# Reading a Nanobody Interface on ISY1, One Mutation at a Time

The target is Pre-mRNA-splicing factor ISY1 homolog, and the binder is a nanobody whose residues, like the target's, are numbered sequentially along the chain.

Target sequence: MPHSQERRPFLASECNELPKAEKWRRQIISEISKKVAQIQNAGLGEFKIRDLNDEINKLLREKGHWEVRIKELGGPDYRVRI

Starting nanobody sequence: QVQLVESGGGLVQAGGSLRLSCTASGRTPGINFNAWFRQAPGKEREFLATVDQDGEIIYYMDSVKGRFTISRDKGKNTVYLQMDSLKPEDTAVYYCTALRIRPRPLTYWGQGTQVTVSS

Folding the sequences together gives this model.
């Protein structure tokens, strides 16, 4: 599969196609939202809450990198919201 | 410290619509996400949808996707849940939440508003 991207690239700079970069940004949003739901569940131990919080913060940083890449590729500037 | 007040609950016929509001009073202490949960009698509390502070991150559970819409009024500290095509199984107490993720994660809960959908 020469250009099939079944998995999100580790570095946003490796993606050169705007529609794919937008797809990856949406995938990250889905991942963040599922963890946001999970971290608010009752009965979580302190260890799990910390893990989820770390993951949410990491995903938020990655989302930022993809948004920079989307702008470089000629897409919308999500840092300037309407 | 943060108080969340839900409003807009009530009795509605199946197939009808209802709009819930959730308003945060006082200072907003760096809230990153708002969400809606519900709890029906005899059931566990169920996550429904979430939205972030900018309205960019939005997510729905499959049970409500396409029927419910979460939104926020930028600058008013108000989150909404528009509920369309209501079913009797949507009968529950609906809670809004506010999640702060730094310096430590903390979830604030509203007192809840009753939604009753008659068949």
């Amino acid at each position: 599969m020469p250009h099939s991207q079944e998995r999100r690239p580790f570095l946003a700079s490796e993606c050169n196609e705007l529609p794919k970069a937008e797809k990856w940004r949406r995938q990250i949003i889905s991942e963040i939202s599922k963890k946001v739901a999970q971290i608010q569940n009752a009965g979580l131990g302190e260890f799990k809450i910390r893990d989820l919080n770390d993951e949410i913060n990491k995903l938020l940083r990655e989302k930022g990198h993809w948004e920079v890449r989307i702008k470089e590729l000629g897409g919308p500037d999500y840092r300037v919201r309407i | 410290q943060v108080q969340l007040v839900e409003s807009g609950g009530g009795l509605v016929q199946a197939g009808g619509s209802l709009r819930l509001s959730c308003t945060a009073s006082g200072r907003t202490p760096g809230i990153n996400f708002n969400a809606w949960f519900r709890q029906a009698p005899g059931k566990e509390r169920e996550f429904l949808a979430t939205v972030d502070q900018d309205g960019e991150i939005i997510y729905y559970m499959d049970s409500v996707k396409g029927r419910f819409t979460i939104s926020r009024d930028k600058g008013k500290n108000t989150v909404y849940l528009q509920m369309d095509s209501l079913k009797p199984e949507d009968t529950a107490v609906y809670y809004c939440t506010a999640l702060r993720i730094r310096p430590r994660p903390l979830t604030y809960w509203g007192q809840g508003t009753q939604v009753t959908v008659s068949s």

Nothing here was tested in a laboratory: the structures and every effect on binding are predictions from a model.

## L99I

In the starting design, the current lead for now, the binder's L99 in CDR3 packs against V36, I39 and Q40 of the target. What happens if it becomes isoleucine, equally greasy and equally large?

The result is a large predicted loss, and the lead stays as it was. The model finds no reliable placement for this variant, so there are no new contacts to read. Since the two side chains differ only in where they branch, shape may matter here as much as greasiness.

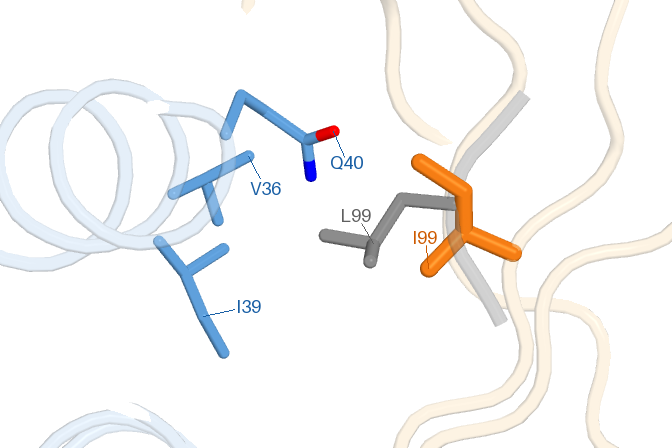
L99I on the binder, with the old side chain gray, the new one orange and the target's V36, I39 and Q40 blue. These views use one predicted model apiece and draw its polar contacts as dashes; only those that persist from model to model count as bonds in the text.

## T50S and I58A

Two neighbors in CDR2 now shrink together. The binder's T50 packs on the target's S33, while I58 only grazes I29 and S33. Can the interface spare a little bulk at both places?

Not according to the model, which predicts a large loss; the lead is unchanged. No dependable pose emerges. Both mutations remove nonpolar surface, which may weaken the fit, but the pair cannot show which one matters more.

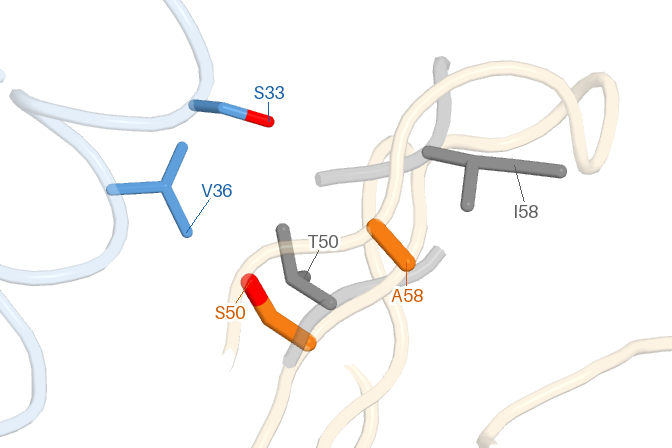
T50S and I58A on the binder, near the target's S33 and V36.

## F33R and I57S

The binder's F33 in CDR1 packs on I32 and V36 of the target; I57 in CDR2 packs on I29, I32 and K63. Suppose the first becomes a charged arginine and the second a small, polar serine. Would the target's helices accept them?

The modelled interface deteriorates severely, and the lead stands. Again the variant has no pose worth interpreting. Both mutations put polar groups where greasy ones met isoleucine and valine, a likely mismatch, though their shares of the loss cannot be separated.

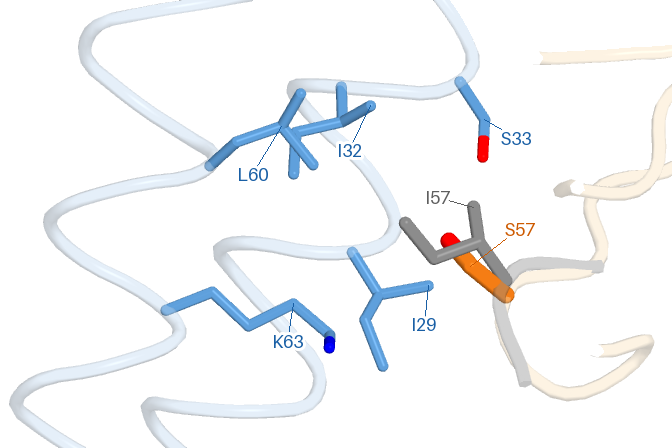
I57S, with the variant laid onto the earlier design's pose, near the target's I29, I32, S33, L60 and K63.

## L99T and I101L

Back in CDR3, L99 becomes threonine, smaller and more polar. At the same time I101, whose backbone hydrogen-bonds to the target's N53, becomes leucine. Could a new greasy contact at 101 make up for a trimmed one at 99?

The model predicts a plain loss, so neither mutation is kept. The binder shifts on the target. T99 now only brushes V36 and Q40, while L101 packs on I32 and L60. Elsewhere, D54 no longer packs on R81, nor P105 on I39. The weakened contact at 99 is a plausible contributor, but the two mutations came together.

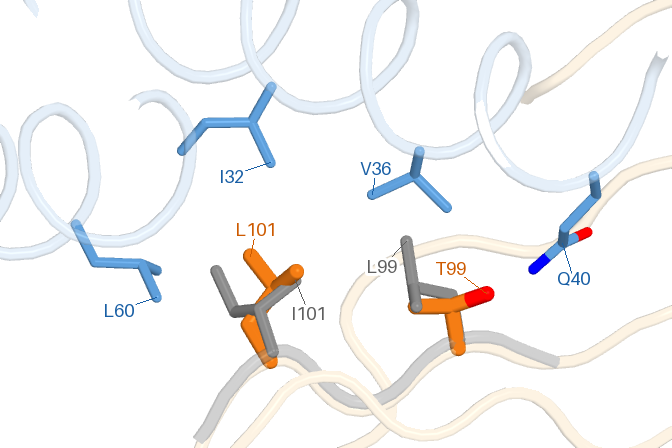
L99T and I101L, with the old binder laid onto the new pose, near the target's I32, V36, Q40 and L60.

## F33P

F33 returns, this time alone. Its aromatic ring lies against the target's I32 and V36. What if proline, still nonpolar but much smaller, takes its place?

A large predicted loss follows, and F33 remains in the lead. The model cannot place this variant with any confidence. Losing the broad aromatic surface is a reasonable suspect, but without a pose the contacts cannot confirm it.

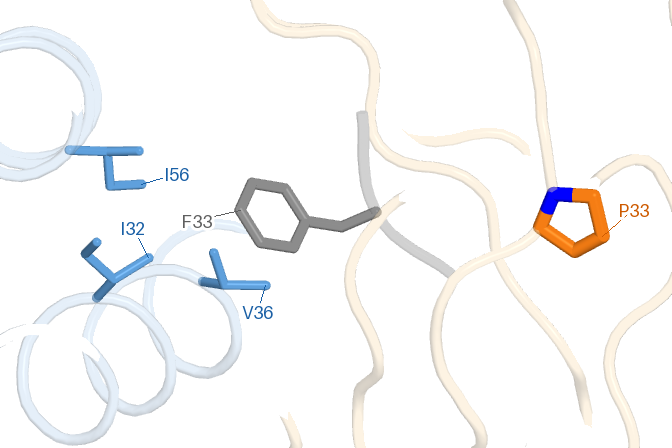
F33P, with the variant laid onto the earlier design's pose, near the target's I32, V36 and I56.

## T50W and I101F

If trimming is one way to alter T50, enlarging is another. Here T50, which packs on the target's S33, becomes tryptophan, and I101, with its backbone hydrogen bond to N53, becomes phenylalanine. Is there room for two big aromatic rings?

The prediction is much worse than the lead, which carries on unchanged. No trustworthy pose results. Crowding would be a natural explanation, but the model gives no contacts to support it or to say which ring is at fault.

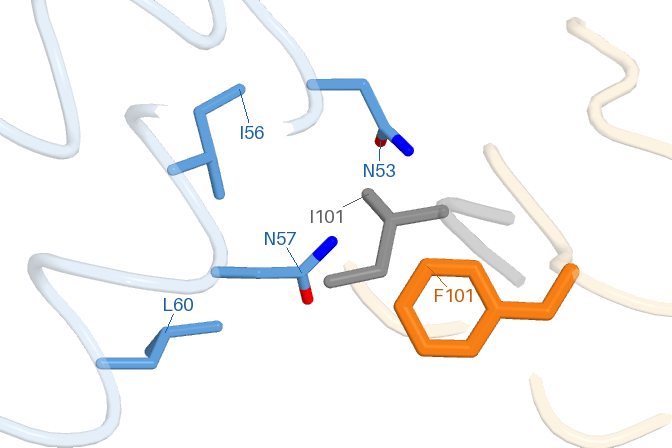
I101F, with the variant laid onto the earlier design's pose, near the target's N53, I56, N57 and L60.

## Y59T

The binder's Y59 in CDR2 packs on S33 and K34 of the target. Threonine keeps a hydroxyl but gives up the ring. Which of the two features counts?

The modelled interface deteriorates plainly, and Y59 stays. T59 does form hydrogen bonds to S30 and S33 and still packs on K34, but the whole pose shifts. F33 trades V36 for I29 and S33, T50 gains a hydrogen bond to S33, and D54 loses both its packing and its salt bridge with R81. New hydrogen bonds apparently do not repay the lost aromatic surface and the disturbance around it.

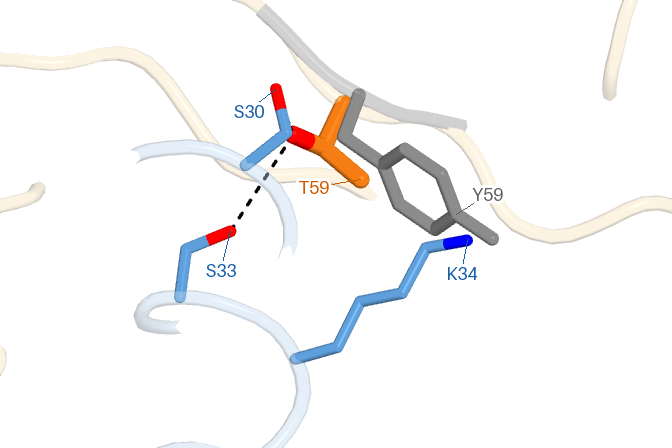
Y59T, with the old binder laid onto the new pose, near the target's S30, S33 and K34.

## E56D

In CDR2, the binder's E56 forms salt bridges with three basic target residues, R25, K63 and R81, and also sits near the acidic E67. Aspartate has the same charge on a shorter side chain. Is the shorter reach a handicap?

Here there is a plain predicted gain, and E56D is carried forward into a new lead. D56 keeps its salt bridges with R25 and K63, loses the one with R81, and remains close to E67. The contact list alone, one salt bridge shorter, does not explain the improvement.

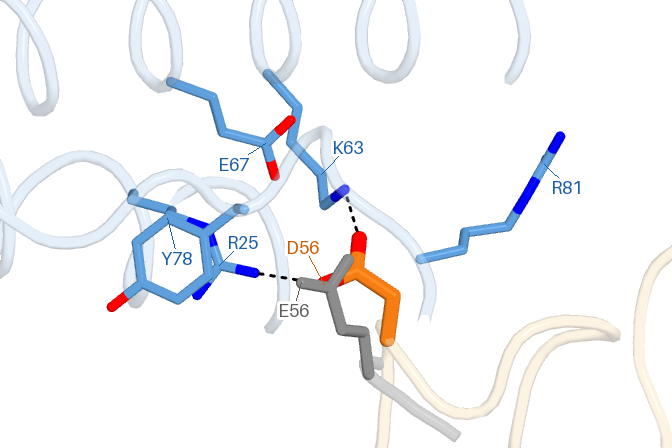
E56D on the binder, near the target's R25, K63, E67, Y78 and R81.

## F33L and Y59W

In the new lead, F33 still packs on the target's I32 and V36, and Y59 now packs on S30 and S33. What if F33 gives up its ring for leucine while Y59 takes a larger one as tryptophan?

The model predicts a large loss, leaving the lead in place. L33 keeps V36 but drops I32; W59 packs on S33 and A37. I101 gains packing on N53, while T50 loses S33, L99 loses V36 and P105 loses I39. The greasy contacts thin out across the interface, perhaps because the exchanged sizes fit poorly, though the pair hides which change is responsible.

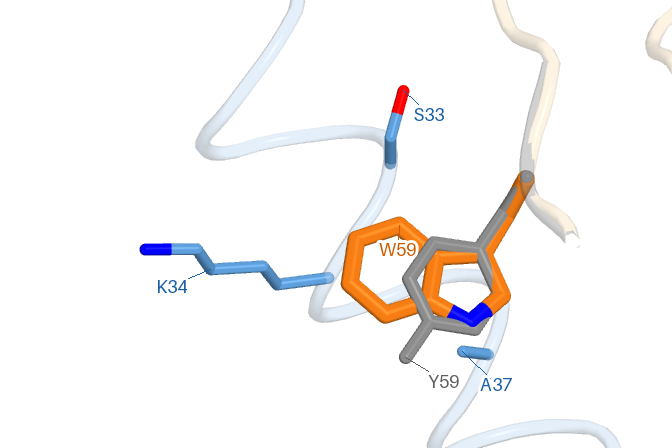
Y59W, with the old binder laid onto the new pose, near the target's S33, K34 and A37.

## I57Y and P105Q

I57 packs on the target's I29, I32 and K63, and P105 in CDR3 packs on I39, I49 and N53. Would a large aromatic at 57 and a polar glutamine at 105 serve as well?

They fare far worse in the prediction, and neither is adopted. The model offers no firm pose. Glutamine's polarity seems ill suited to the target's I39 and I49, but tyrosine's bulk could equally be the problem.

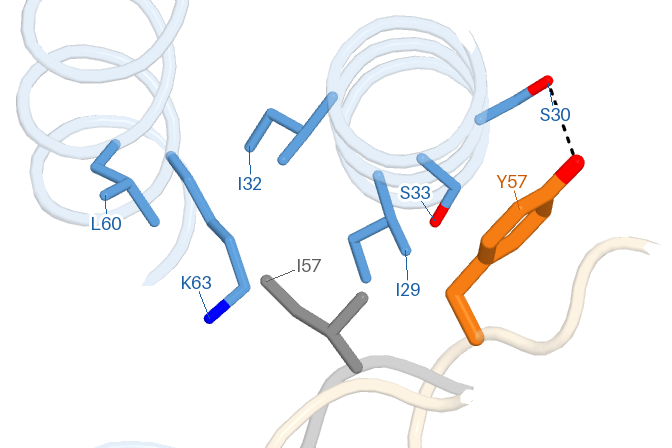
I57Y on the binder, near the target's I29, I32, K63 and other nearby residues.

## D54E and I57T

In the current lead, D54 makes only slight contact with the target's R81, while I57 keeps its packing on I29, I32 and K63. Could a longer acid reach R81 better, with threonine standing in for isoleucine?

The predicted loss is large, and the lead holds. E54 makes no lasting contact with the target, and T57 keeps only I32. F33 picks up I56 and L60, evidently not enough to compensate. Threonine's smaller nonpolar surface fits the lost packing, but D54E may contribute too.

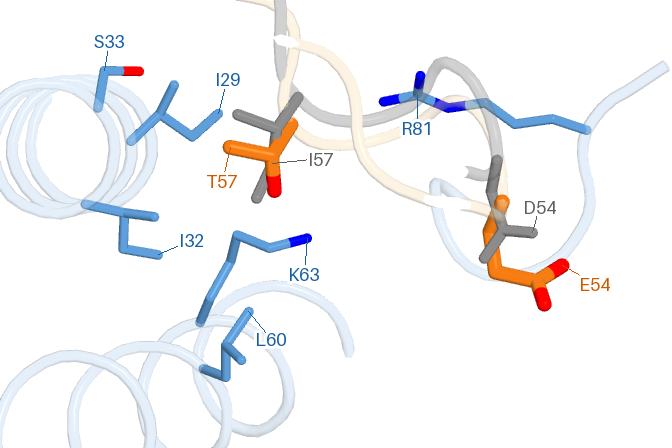
D54E and I57T on the binder, near the target's I29, I32, K63, R81 and other nearby residues.

## I57D and I101L

Now I57, with the same packing partners, becomes a negatively charged aspartate, and I101, whose backbone bonds to N53, becomes leucine. Does a charge belong where isoleucine was?

The modelled interface improves plainly, and both mutations join the lead. D57 forms salt bridges with the target's R25 and K63 and still packs on I29, despite lying near E67. L101 keeps the backbone hydrogen bond and adds packing on I56. D56 gives up R25 and K63, as well as its closeness to E67. Opposite charges probably help at 57, but this pair alone cannot divide the credit.

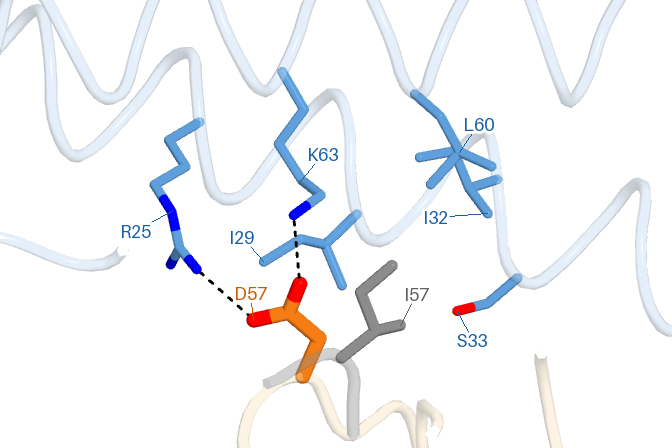
I57D on the binder, near the target's R25, I29, K63 and other nearby residues.

## Y59F

Y59 packs on the target's S30 and S33. Phenylalanine keeps the ring and removes only the hydroxyl. Is that hydroxyl doing any work?

Predicted binding is about level with the lead, which keeps its tyrosine. F59 holds S30 and S33 and also packs on K34. The ring therefore looks more important than the hydroxyl, in keeping with the loss seen for Y59T.

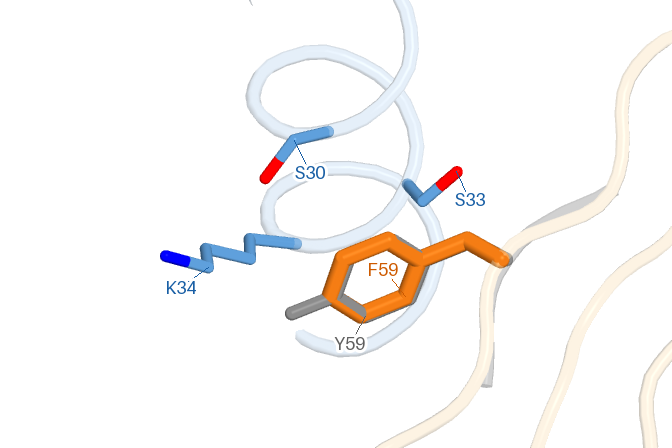
Y59F on the binder, near the target's S30, S33 and K34.

## T97I and T107D

Two CDR3 threonines meet the target's Q40: T97 through a hydrogen bond, T107 by packing. What if one becomes greasy and the other negatively charged?

The variant falls far behind the lead in the prediction, so both threonines remain. No pose can be relied on. Isoleucine's side chain cannot hydrogen-bond, and aspartate brings a charge to a neutral partner; either might hurt, and the pair does not tell them apart.

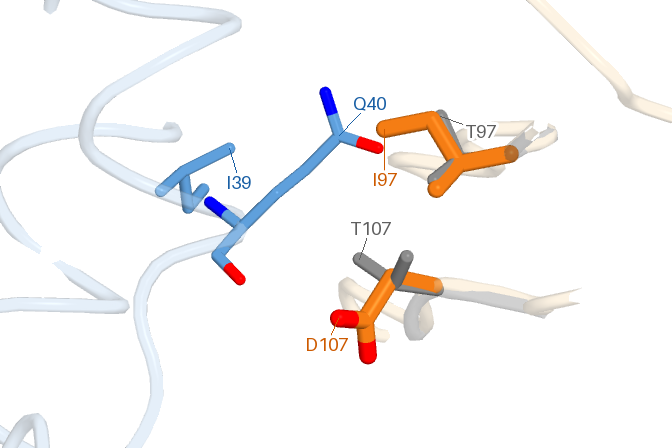
T97I and T107D, with the variant laid onto the earlier design's pose, near the target's I39 and Q40.

## D56E

With D57 in place, D56 now packs on and forms a salt bridge with the target's R81. Does restoring the longer glutamate change anything?

Hardly: the model ranks the two about equal, and D56 stays. E56 makes only light contact with R81 and I82. With D57 already serving R25 and K63, the acid's length at 56 may matter less.

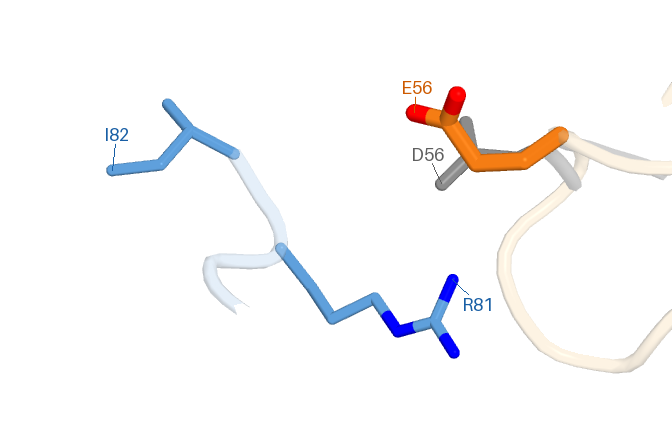
D56E on the binder, near the target's R81 and I82.

## D57G

Finally, D57 has salt bridges with the target's R25 and K63 and packing on I29. Glycine removes the side chain altogether. How much rests on it?

A great deal, it seems: the predicted loss is large, and D57 stays. G57 just grazes I29. D56 regains a salt bridge with R25, but the binder's W109 loses its packing on Q40. One acid nearby apparently cannot cover for the missing one.

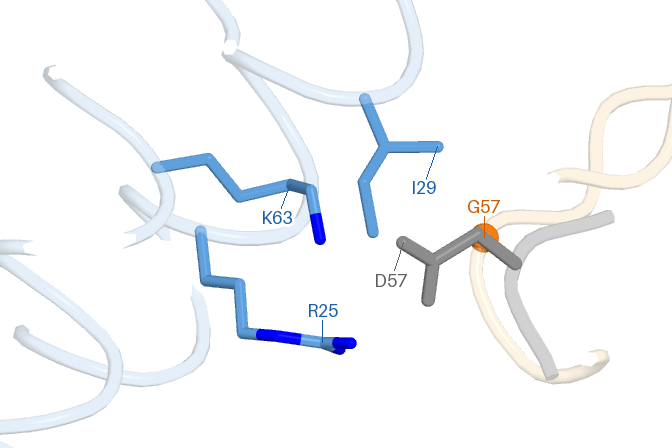
D57G on the binder, near the target's R25, I29 and K63.

## The final design

The overall best is the lead carrying E56D, I57D and I101L, predicted to be far better than the start.

Final nanobody sequence: QVQLVESGGGLVQAGGSLRLSCTASGRTPGINFNAWFRQAPGKEREFLATVDQDGDDIYYMDSVKGRFTISRDKGKNTVYLQMDSLKPEDTAVYYCTALRLRPRPLTYWGQGTQVTVSS

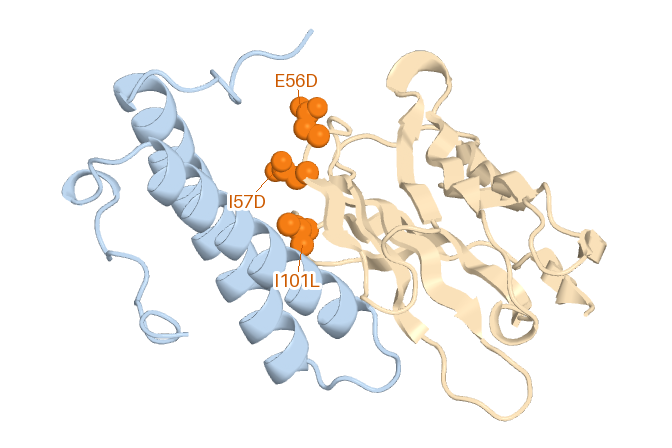
The whole final complex, with the target pale blue, the binder pale orange and the changed side chains as orange spheres.

## What this target wants from a binder

The predictions favor a greasy core flanked by acids. F33 and L99 should meet the target's I32, V36 and I39 with their original side chains: every replacement tried lost, though some came in pairs. P105 probably belongs to this core as well, but its only replacement arrived with another mutation. At 59, an aromatic ring is favored, with tyrosine and phenylalanine about equal; tryptophan was tried only alongside F33L.

Beside that core, the target's R25, K63 and R81 favor negative charge. Aspartate at 57 has the clearest support, since glycine there is costly; serine, threonine and tyrosine also failed, but only in pairs. At 56, aspartate beat glutamate before D57 arrived and roughly matched it afterward. Leucine at 101 is promising beside L99 and D57, though its own share is unproven.

The predictions advise against trimming or polarizing the greasy core, and against leaving 57 without a side chain. They also counsel caution at T50, T97 and T107, where every change tried was paired and lost.